# Side-chain swaps in an antibody Fv directed at a SnoaL-like protein

The target was a SnoaL-like domain-containing protein, of which the sequence used here may represent a single domain.

Target sequence: MTIAEIAKDFTELLKQGENEAAAEKYNSDDIVSYEAMEGPMAISRGKEALRQKGQWWQENNEVHGGSVEGPYVNGDQFAVRFKFDITPKATGERVTMDEVGLYTVKNGKITEERFYY

Starting antibody Fv: VH: QVQLQQSGPRLVRPSQTLSLTCAISGDSIRHRLSAWSWIRQSPSRGLEWLGRTRLSRRWINDYAVSVKSRITVNPDTSRNQFTLQLNSVTPEDTALYYCARMKILYGLVDIWGQGTLVTVSS VL: QSALTQPASVSGSPGQSITISCTGTSSDIKKLDFVSWYQQHPDKAPKVLLYEHFPDPSGVSSRFSGSKSGNTASLTISGLQAEDQADYHCSSLADNKHIVFGGGTKLTVL

The two are predicted to dock like this:
């Protein structure tokens, strides 16, 4: 599959709310995930760590609505924009999450994701 | 690299207002997923969260009950900084004061300033 | 008095494991949630060490782990090293209110 085909299918799964399926299909075993913060949760390594982070997020956020836009492909990378209206349980503060994820593809698998917010 | 740099006087007399400033570099005070906080530390009470400001549709402040009647946290977007004002101080307000960034999605303080020891004494 | 109780001090020898507890002390704290642990070396600002069971990836090894149950959380440090000598603070967002801190624990490495 081309990077454009991978990006399209991955992003379509995200638009359908099929985040675990997208990760299982396309994440490499050695994937690294970077958040726009310091300390814990800032870097996660491996599919299991990302699954645990994703599960924690689903359990600890109320999603009121939102959109997933993209993909935007360039070279071996693609970007996706996430804009969600959420209430995190940790703070009870209703906020808009507006971020960009940048994904790097090698050998048909996503090896890196970086979030900017 | 995000850094928080504090400034302000280290000696304040009882009944006066304690004022501290925190300058932000490497991040924007306007980021909607961050709250800008003040935390103090004393031997008798340990770490104590005082309050925060954050930008939603407008600036929203939230303060600890223990200081709510005396505290104001103000953003200054033009200078990318925020301030603490604590009125009517007593010697019990003597502490090491920190500004800090709180990530709203997690309720997590991930970046701390260097600290300013403020002594309240005659 | 802190809303979260920690032991005032703990000690251990290099290579050993130690555990620091953090327990809610008021009727308003029925369950600890969103727990963070901060490490503070002398004359330094606190640095976040753990959030829930997720470690700090930049400097924290698998030696640091966290758990919680009910109104109690625990930080466990295995393979104790001299550099671990510091003050340790827990925090929680008990009942989705403001952040509360424990009283702090001084860890001495013997």
């Amino acid at each position: 599959m081309t990077i454009a085909e991978i990006a399209k299918d991955f992003t379509e799964l995200l638009k359908q709310g099929e985040n675990e399926a997208a990760a299982e299909k396309y994440n490499s075993d050695d994937i690294v995930s970077y958040e726009a913060m310091e300390g814990p949760m800032a870097i996660s390594r491996g599919k299991e760590a990302l699954r645990q982070k994703g599960q924690w997020w689903q359990e600890n956020n109320e999603v009121h609505g939102g959109s997933v836009e993209g993909p935007y492909v360039n070279g071996d990378q693609f970007a996706v924009r996430f804009k969600f209206d959420i209430t995190p349980k940790a703070t009870g503060e209703r906020v808009t999450m507006d971020e960009v994820g940048l994904y790097t593809v090698k050998n048909g698998k996503i090896t890196e994701e970086r979030f900017y917010y | 690299q995000v850094q928080l740099q504090q400034s302000g006087p280290r000696l304040v007399r009882p009944s006066q207002t304690l004022s501290l400033t925190c300058a932000i570099s490497g991040d924007s005070i306007r980021h909607r997923l961050s709250a800008w906080s003040w935390i103090r530390q004393s031997p008798s009470r340990g770490l104590e969260w005082l309050g925060r400001t954050r930008l939603s549709r407008r600036w929203i402040n939230d303060y600890a009950v223990s200081v709510k009647s005396r505290i104001t946290v103000n953003p200054d977007t033009s200078r990318n900084q925020f301030t603490l004002q604590l009125n009517s101080v007593t010697p019990e307000d003597t502490a090491l004061y920190y500004c800090a960034r709180m990530k709203i999605l997690y309720g997590l303080v991930d970046i701390w300033g260097q600290g300013t020891l403020v002594t309240v004494s005659s | 008095q802190s809303a979260l109780t920690q032991p005032a001090s703990v000690s251990g020898s290099p290579g050993q494991s130690i555990t620091i507890s953090c327990t809610g002390t008021s009727s308003d704290i029925k369950k600890l949630d969103f727990v963070s642990w901060y490490q503070q070396h002398p004359d330094k600002a606190p640095k976040v060490l753990l959030y829930e069971h997720f470690p700090d990836p930049s400097g924290v090894s698998s030696r640091f782990s966290g758990s919680k149950s009910g109104n109690t959380a625990s930080l466990t440090i295995s393979g104790l090293q001299a550099e671990d000598q510091a003050d340790y603070h827990c925090s929680s967002l008990a009942d989705n209110k403001h952040i509360v801190f424990g009283g702090g624990t001084k860890l001495t490495v013997l």

The site combined loops with helical and strand surfaces. One target loop presented Met37, Glu38, Pro40 and Met41, and a helix supplied Trp56 and Asn60. A second stretch ran from Ile86 through Lys89, Ala90, Thr91 and Glu93 to the strand residues Val95 and Met97.

All structures and outcomes here are model predictions, and experiments might show different effects on binding. A script chose each swap and applied it to the best design so far, called the reference. Antibody residues are labelled heavy or light and numbered sequentially along each chain.

## 1. Light L93R

The first design, light L93R in CDR-L3, scored far below the starting Fv. Light Leu93 had rested against target Ala90, whereas the arginine variant could not be placed on the target with confidence. A long, charged side chain was probably a poor partner for the alanine methyl group, particularly beside target Lys89. The starting Fv remained the reference.

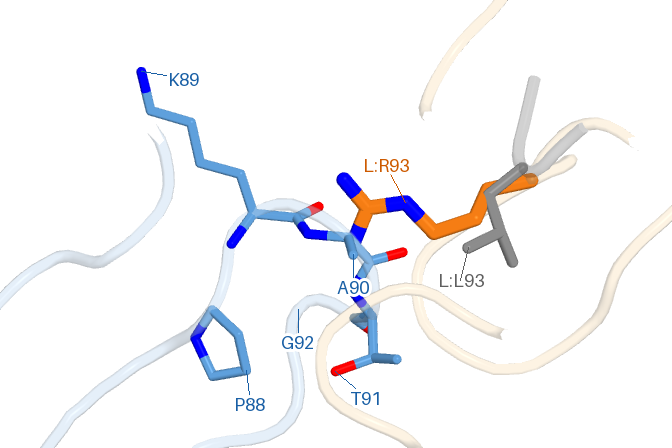
Light L93R is overlaid on the reference pose near target Lys89, Ala90 and Thr91, with the old side chain gray, the new one orange and target residues blue. In every panel, a dashed line is a polar contact in that particular model; the text follows the consensus of the predictions, so the two can differ.

## 2. Heavy L108V

Heavy L108V, in CDR-H3, was computed to be highly unfavorable and was dropped. The leucine had only grazed target Met37 and Pro40, yet no reliable pose emerged with valine. Such light contact did not explain so large a loss, although the shorter, β-branched residue may have supported the loop less well.

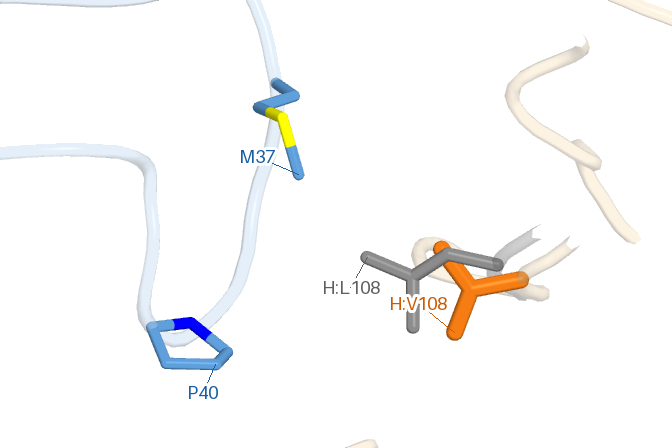
Heavy L108V is shown beside target Met37 and Pro40.

## 3. Heavy R54N

With heavy R54N in CDR-H2, the design outperformed the reference in silico. The arginine had packed against target Glu93 and formed a salt bridge with it, while asparagine scarcely reached that residue. Elsewhere, light Lys97 gained a hydrogen bond to the backbone of target Lys89 and packing against Thr91.

The salt bridge may have been dispensable because heavy Arg52 also paired with Glu93 in the starting Fv. Removing a neighboring positive charge could have let this target loop settle toward the light chain. This design became the reference.

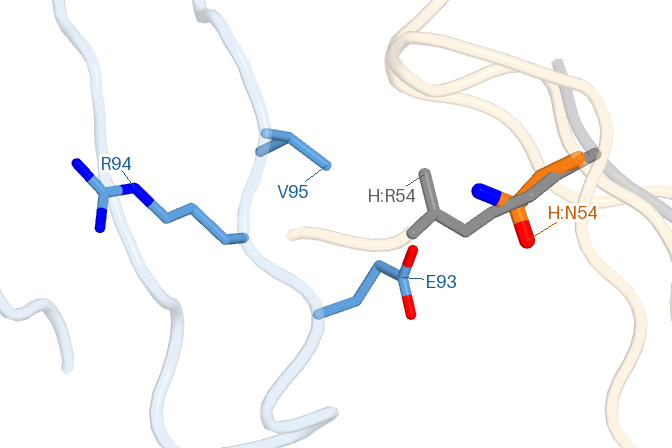
Heavy R54N appears with target Glu93, Arg94 and Val95.

## 4. Light F34E

The CDR-L1 swap light F34E underperformed severely in silico and was not kept. The phenylalanine had bridged two parts of the target, touching Trp56 and Asn60 on the helix and Lys89 and Ala90 in the loop. Glutamate left the binding mode unresolved. It presumably could not replace the broad aromatic surface, and burying its charge would have been costly.

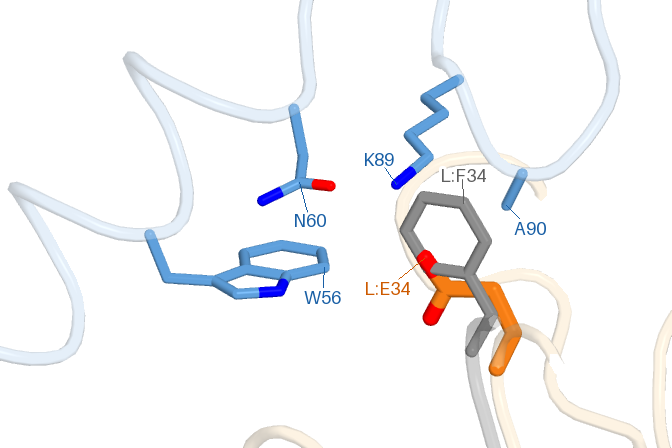
Target Trp56, Asn60, Lys89 and Ala90 are drawn around light F34E.

## 5. Heavy R57K

Heavy R57K, in CDR-H2, scored about level with the reference. Neither arginine nor lysine made a persistent contact with the target, so an exchange that preserved the charge apparently had little to disturb. The reference kept its arginine.

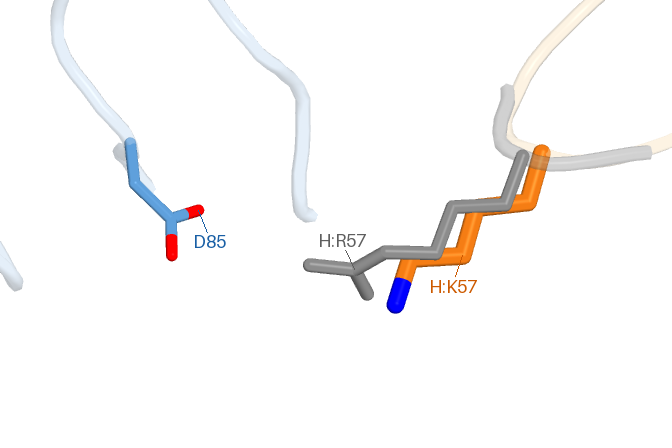
Heavy R57K is shown with target Asp85.

## 6. Heavy L33I

The design carrying heavy L33I in CDR-H1 scored far below the reference and was set aside. Leucine had occupied a hydrophobic patch formed by target Val95, Met97 and Tyr117. With isoleucine, the Fv adopted a different pose, in which this residue lay against target Gly17. Because the two side chains are isomers, the result suggested a need for a particular shape, with branching near the backbone poorly tolerated.

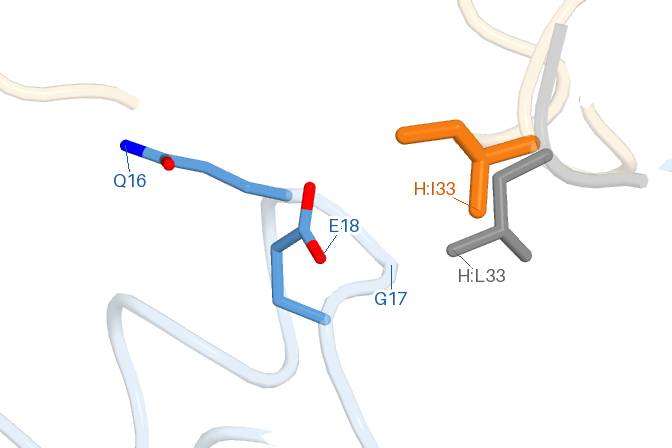
Heavy L33I is drawn near target Gln16, Gly17 and Glu18, with the reference overlaid on the variant's pose.

## 7. Heavy L105F

In CDR-H3, heavy L105F was computed to be strongly unfavorable. The leucine had fitted against target Ile86 and Pro88, and the phenylalanine variant yielded no dependable arrangement of the complex. Both residues are hydrophobic, so the likelier difficulty was fitting a larger, rigid ring against this strand. Leucine was retained.

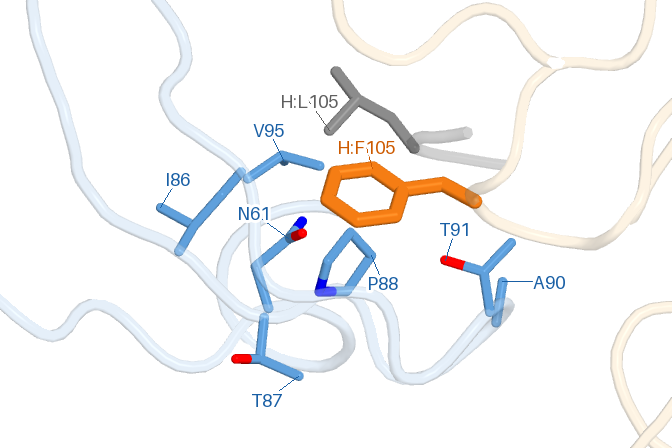
Heavy L105F is superimposed on the reference pose among target Asn61, Ile86, Pro88 and Val95.

## 8. Light F54H

Light F54H, in CDR-L2, underperformed the reference by a wide margin in silico. Phenylalanine had packed against target Met41 and Trp56. Histidine kept the Met41 contact and formed a hydrogen bond to the backbone of target Ile43, but lost Trp56.

The heavy chain also rearranged its contacts. Heavy Lys103 gained packing on target Tyr117, heavy Ile104 met Pro88, and heavy Tyr106 formed a hydrogen bond to Glu35. However, heavy Leu33 left target Val95, and heavy Ile104 lost both its packing on Glu93 and its backbone hydrogen bond to Thr91. The new interactions apparently did not compensate for the lost aromatic packing and backbone bond, and the swap was discarded.

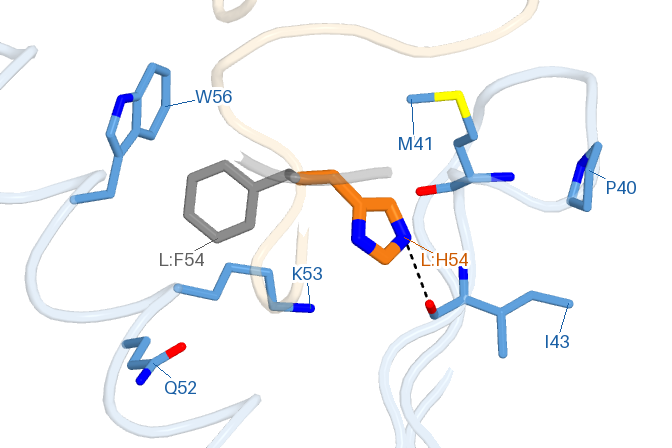
Light F54H appears with target Met41, Ile43, Lys53 and Trp56.

## 9. Light L93R with heavy Asn54 present

Light L93R recurred, now on the reference containing heavy R54N, and again scored far below its parent. The packing of leucine on target Ala90 once more gave way to an uncertain pose. Removing a positive charge from CDR-H2 had thus not made one acceptable here, and the reference stood.

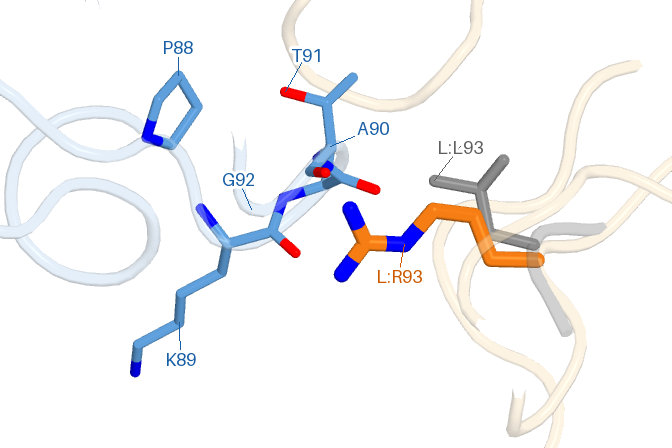
Light L93R is laid over the reference pose beside the target segment from Pro88 to Gly92.

## 10. Heavy M102F

The CDR-H3 swap heavy M102F was computed to be very unfavorable. Methionine had made only glancing contact with target Thr91, and phenylalanine merely brushed Ala90 and Thr91, but the pose shifted. Heavy Ile104 gained packing on target Pro88 and light Phe54 on Pro40, while heavy Asp110 came close to the like charge of target Glu38.

As in design 8, heavy Leu33 lost target Val95, and heavy Ile104 lost Glu93 and its backbone hydrogen bond to Thr91. The ring may have displaced CDR-H3 while adding little contact of its own. Methionine stayed.

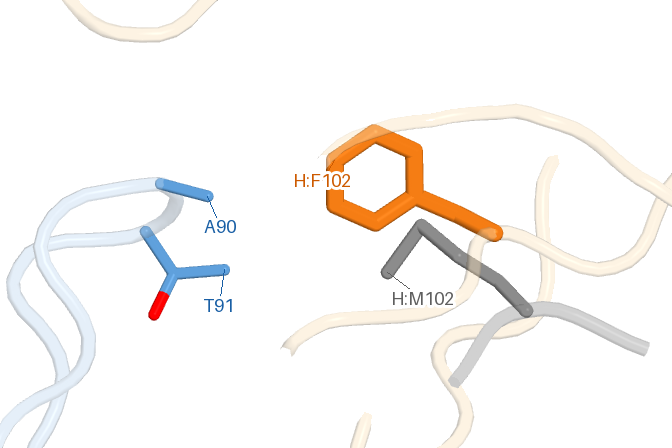
Heavy M102F is shown next to target Ala90 and Thr91.

## 11. Light K97W

With light K97W in CDR-L3, the design underperformed greatly in silico and was not carried forward. The lysine had held the contacts that appeared in design 3, a hydrogen bond to the backbone of target Lys89 and packing on Thr91. No convincing pose was found with tryptophan, whose bulky indole probably could not reach the backbone as a slender, flexible lysine could.

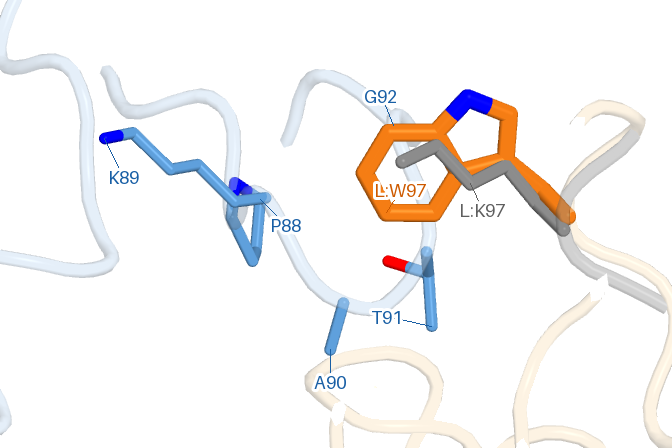
Light K97W is overlaid on the reference pose near target Pro88, Lys89, Ala90 and Thr91.

## 12. Light K97Y

Light K97Y, at the same position, scored far below the reference. In place of the lysine's contacts with target Lys89 and Thr91, there was again no well-defined complex. Tyrosine, like tryptophan, can donate a hydrogen bond, so the two results suggested that flexibility, reach or positive charge mattered, without distinguishing among them. Lysine was kept.

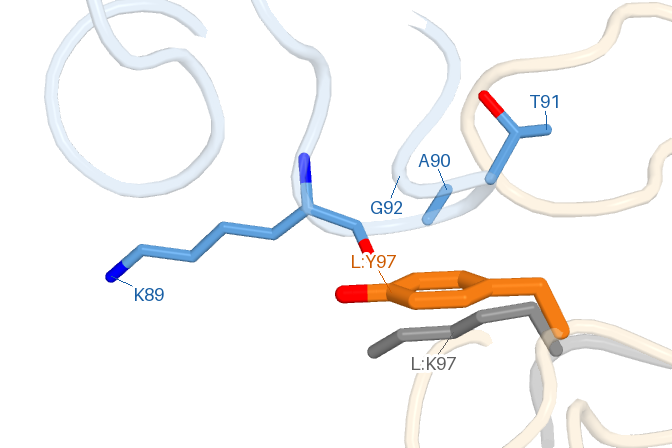
Light K97Y is superimposed on the reference pose alongside target Lys89 to Gly92.

## 13. Heavy R32W

Heavy R32W, in CDR-H1, was computed to be strongly unfavorable and left the reference unchanged. Arginine had only skimmed target Val95 and Thr96. Tryptophan instead packed against target Asn19, Trp57 and Gln58, with the Fv in another pose. A large hydrophobic group at the rim may have favored a competing patch at the expense of the original interface.

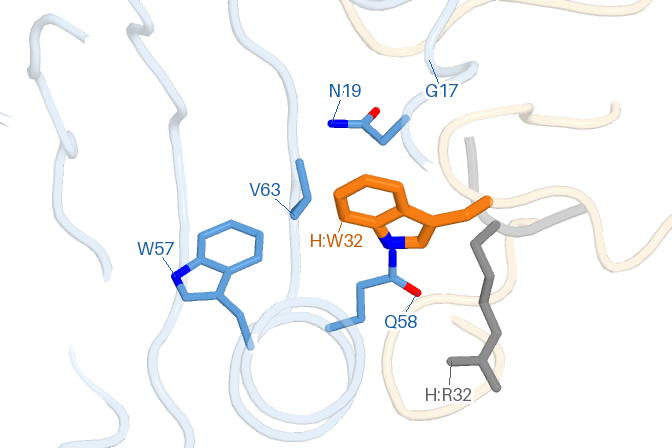
Heavy R32W is drawn with target Asn19, Trp57 and Gln58, with the reference laid over the variant's pose.

## 14. Heavy K103H

The design carrying heavy K103H in CDR-H3 scored far above the reference. Both lysine and histidine packed against target Met37. Heavy Leu33 gained contact with Met37 and heavy Arg52 regained packing on target Glu93, whereas heavy Leu33 and Ile104 left target Val95 and heavy Tyr106 left Met37.

A compact, largely neutral ring may have suited the methionine better than a charged lysine did, although these contact changes did not by themselves account for so large a gain. This design, with heavy R54N and K103H, became the reference.

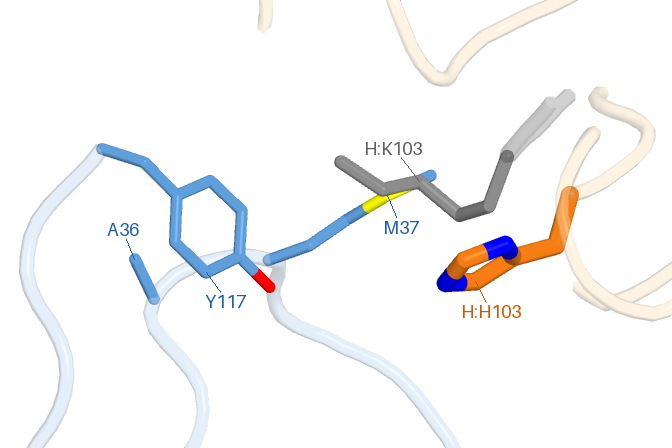
Heavy K103H appears with target Ala36, Met37 and Tyr117.

## 15. Light P57I

Light P57I, in CDR-L2, outperformed the reference in silico and was adopted. Proline had lightly touched target Pro40, and isoleucine made similarly faint contact with Pro40 and Met41. The clearer change was at neighboring light Asp56, which gained a hydrogen bond to the backbone of target Arg45. Releasing the backbone constraint of proline may have allowed the loop to make this bond.

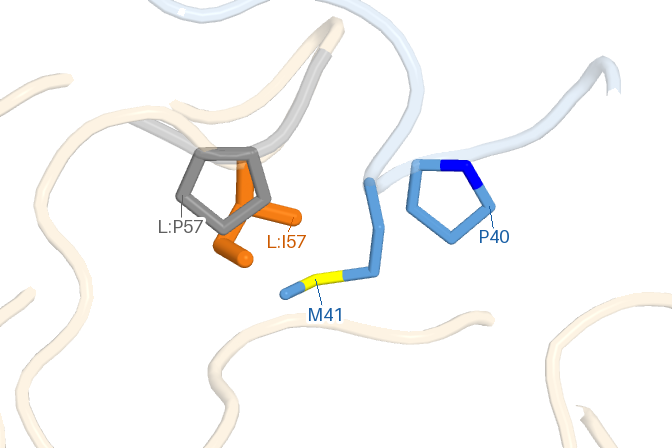
Light P57I is shown beside target Pro40 and Met41.

## The resulting design and the target's preferences

The best design combined heavy R54N, heavy K103H and light P57I. It scored far above the starting Fv, and its interface was predicted with confidence.

Final sequences: VH: QVQLQQSGPRLVRPSQTLSLTCAISGDSIRHRLSAWSWIRQSPSRGLEWLGRTNLSRRWINDYAVSVKSRITVNPDTSRNQFTLQLNSVTPEDTALYYCARMHILYGLVDIWGQGTLVTVSS VL: QSALTQPASVSGSPGQSITISCTGTSSDIKKLDFVSWYQQHPDKAPKVLLYEHFPDISGVSSRFSGSKSGNTASLTISGLQAEDQADYHCSSLADNKHIVFGGGTKLTVL

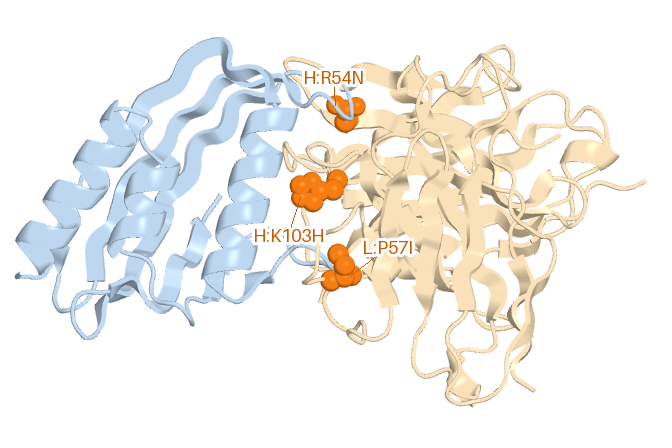
The whole final complex is shown with the target pale blue, the Fv pale orange and the side chains that differ from the start as orange spheres.

The predictions favored an aromatic center, with heavy Tyr106, light Tyr51 and light Phe54 covering target Met41 and Trp56, and light Phe34 linking Trp56 to Lys89 and Ala90. Around target Met37 lay heavy His31, Leu33, Arg101 and His103, with histidine much preferred to lysine at the last position. Leucine was favored over the alternatives tried at heavy 33, at heavy 105 against target Pro88, at heavy 108 against Met41 and at light 93 against Ala90. Untested residues, including both tyrosines, were implicated only by their modelled contacts.

Many of the polar interactions involved backbone atoms. Light Lys97 bonded to the target backbone at Lys89, light Asp56 at Arg45, light Ser58 at Pro40 and heavy Arg101 at Glu38, while the backbone of heavy Ile104 bonded to target Thr91. Near target Glu93, the preferred arrangement was a salt bridge from heavy Arg52 with a neutral asparagine at heavy 54. At light 57, isoleucine was preferred to proline.

The predictions disfavored polar or charged replacements for light Phe34 and Phe54, arginine at light 93, and β-branching at heavy 33 and 108. They also disfavored the large aromatics tried at heavy 32, 102 and 105 and at light 97. Overall, they favored preserving the aromatic and leucine contacts while adjusting charge and loop constraint around them.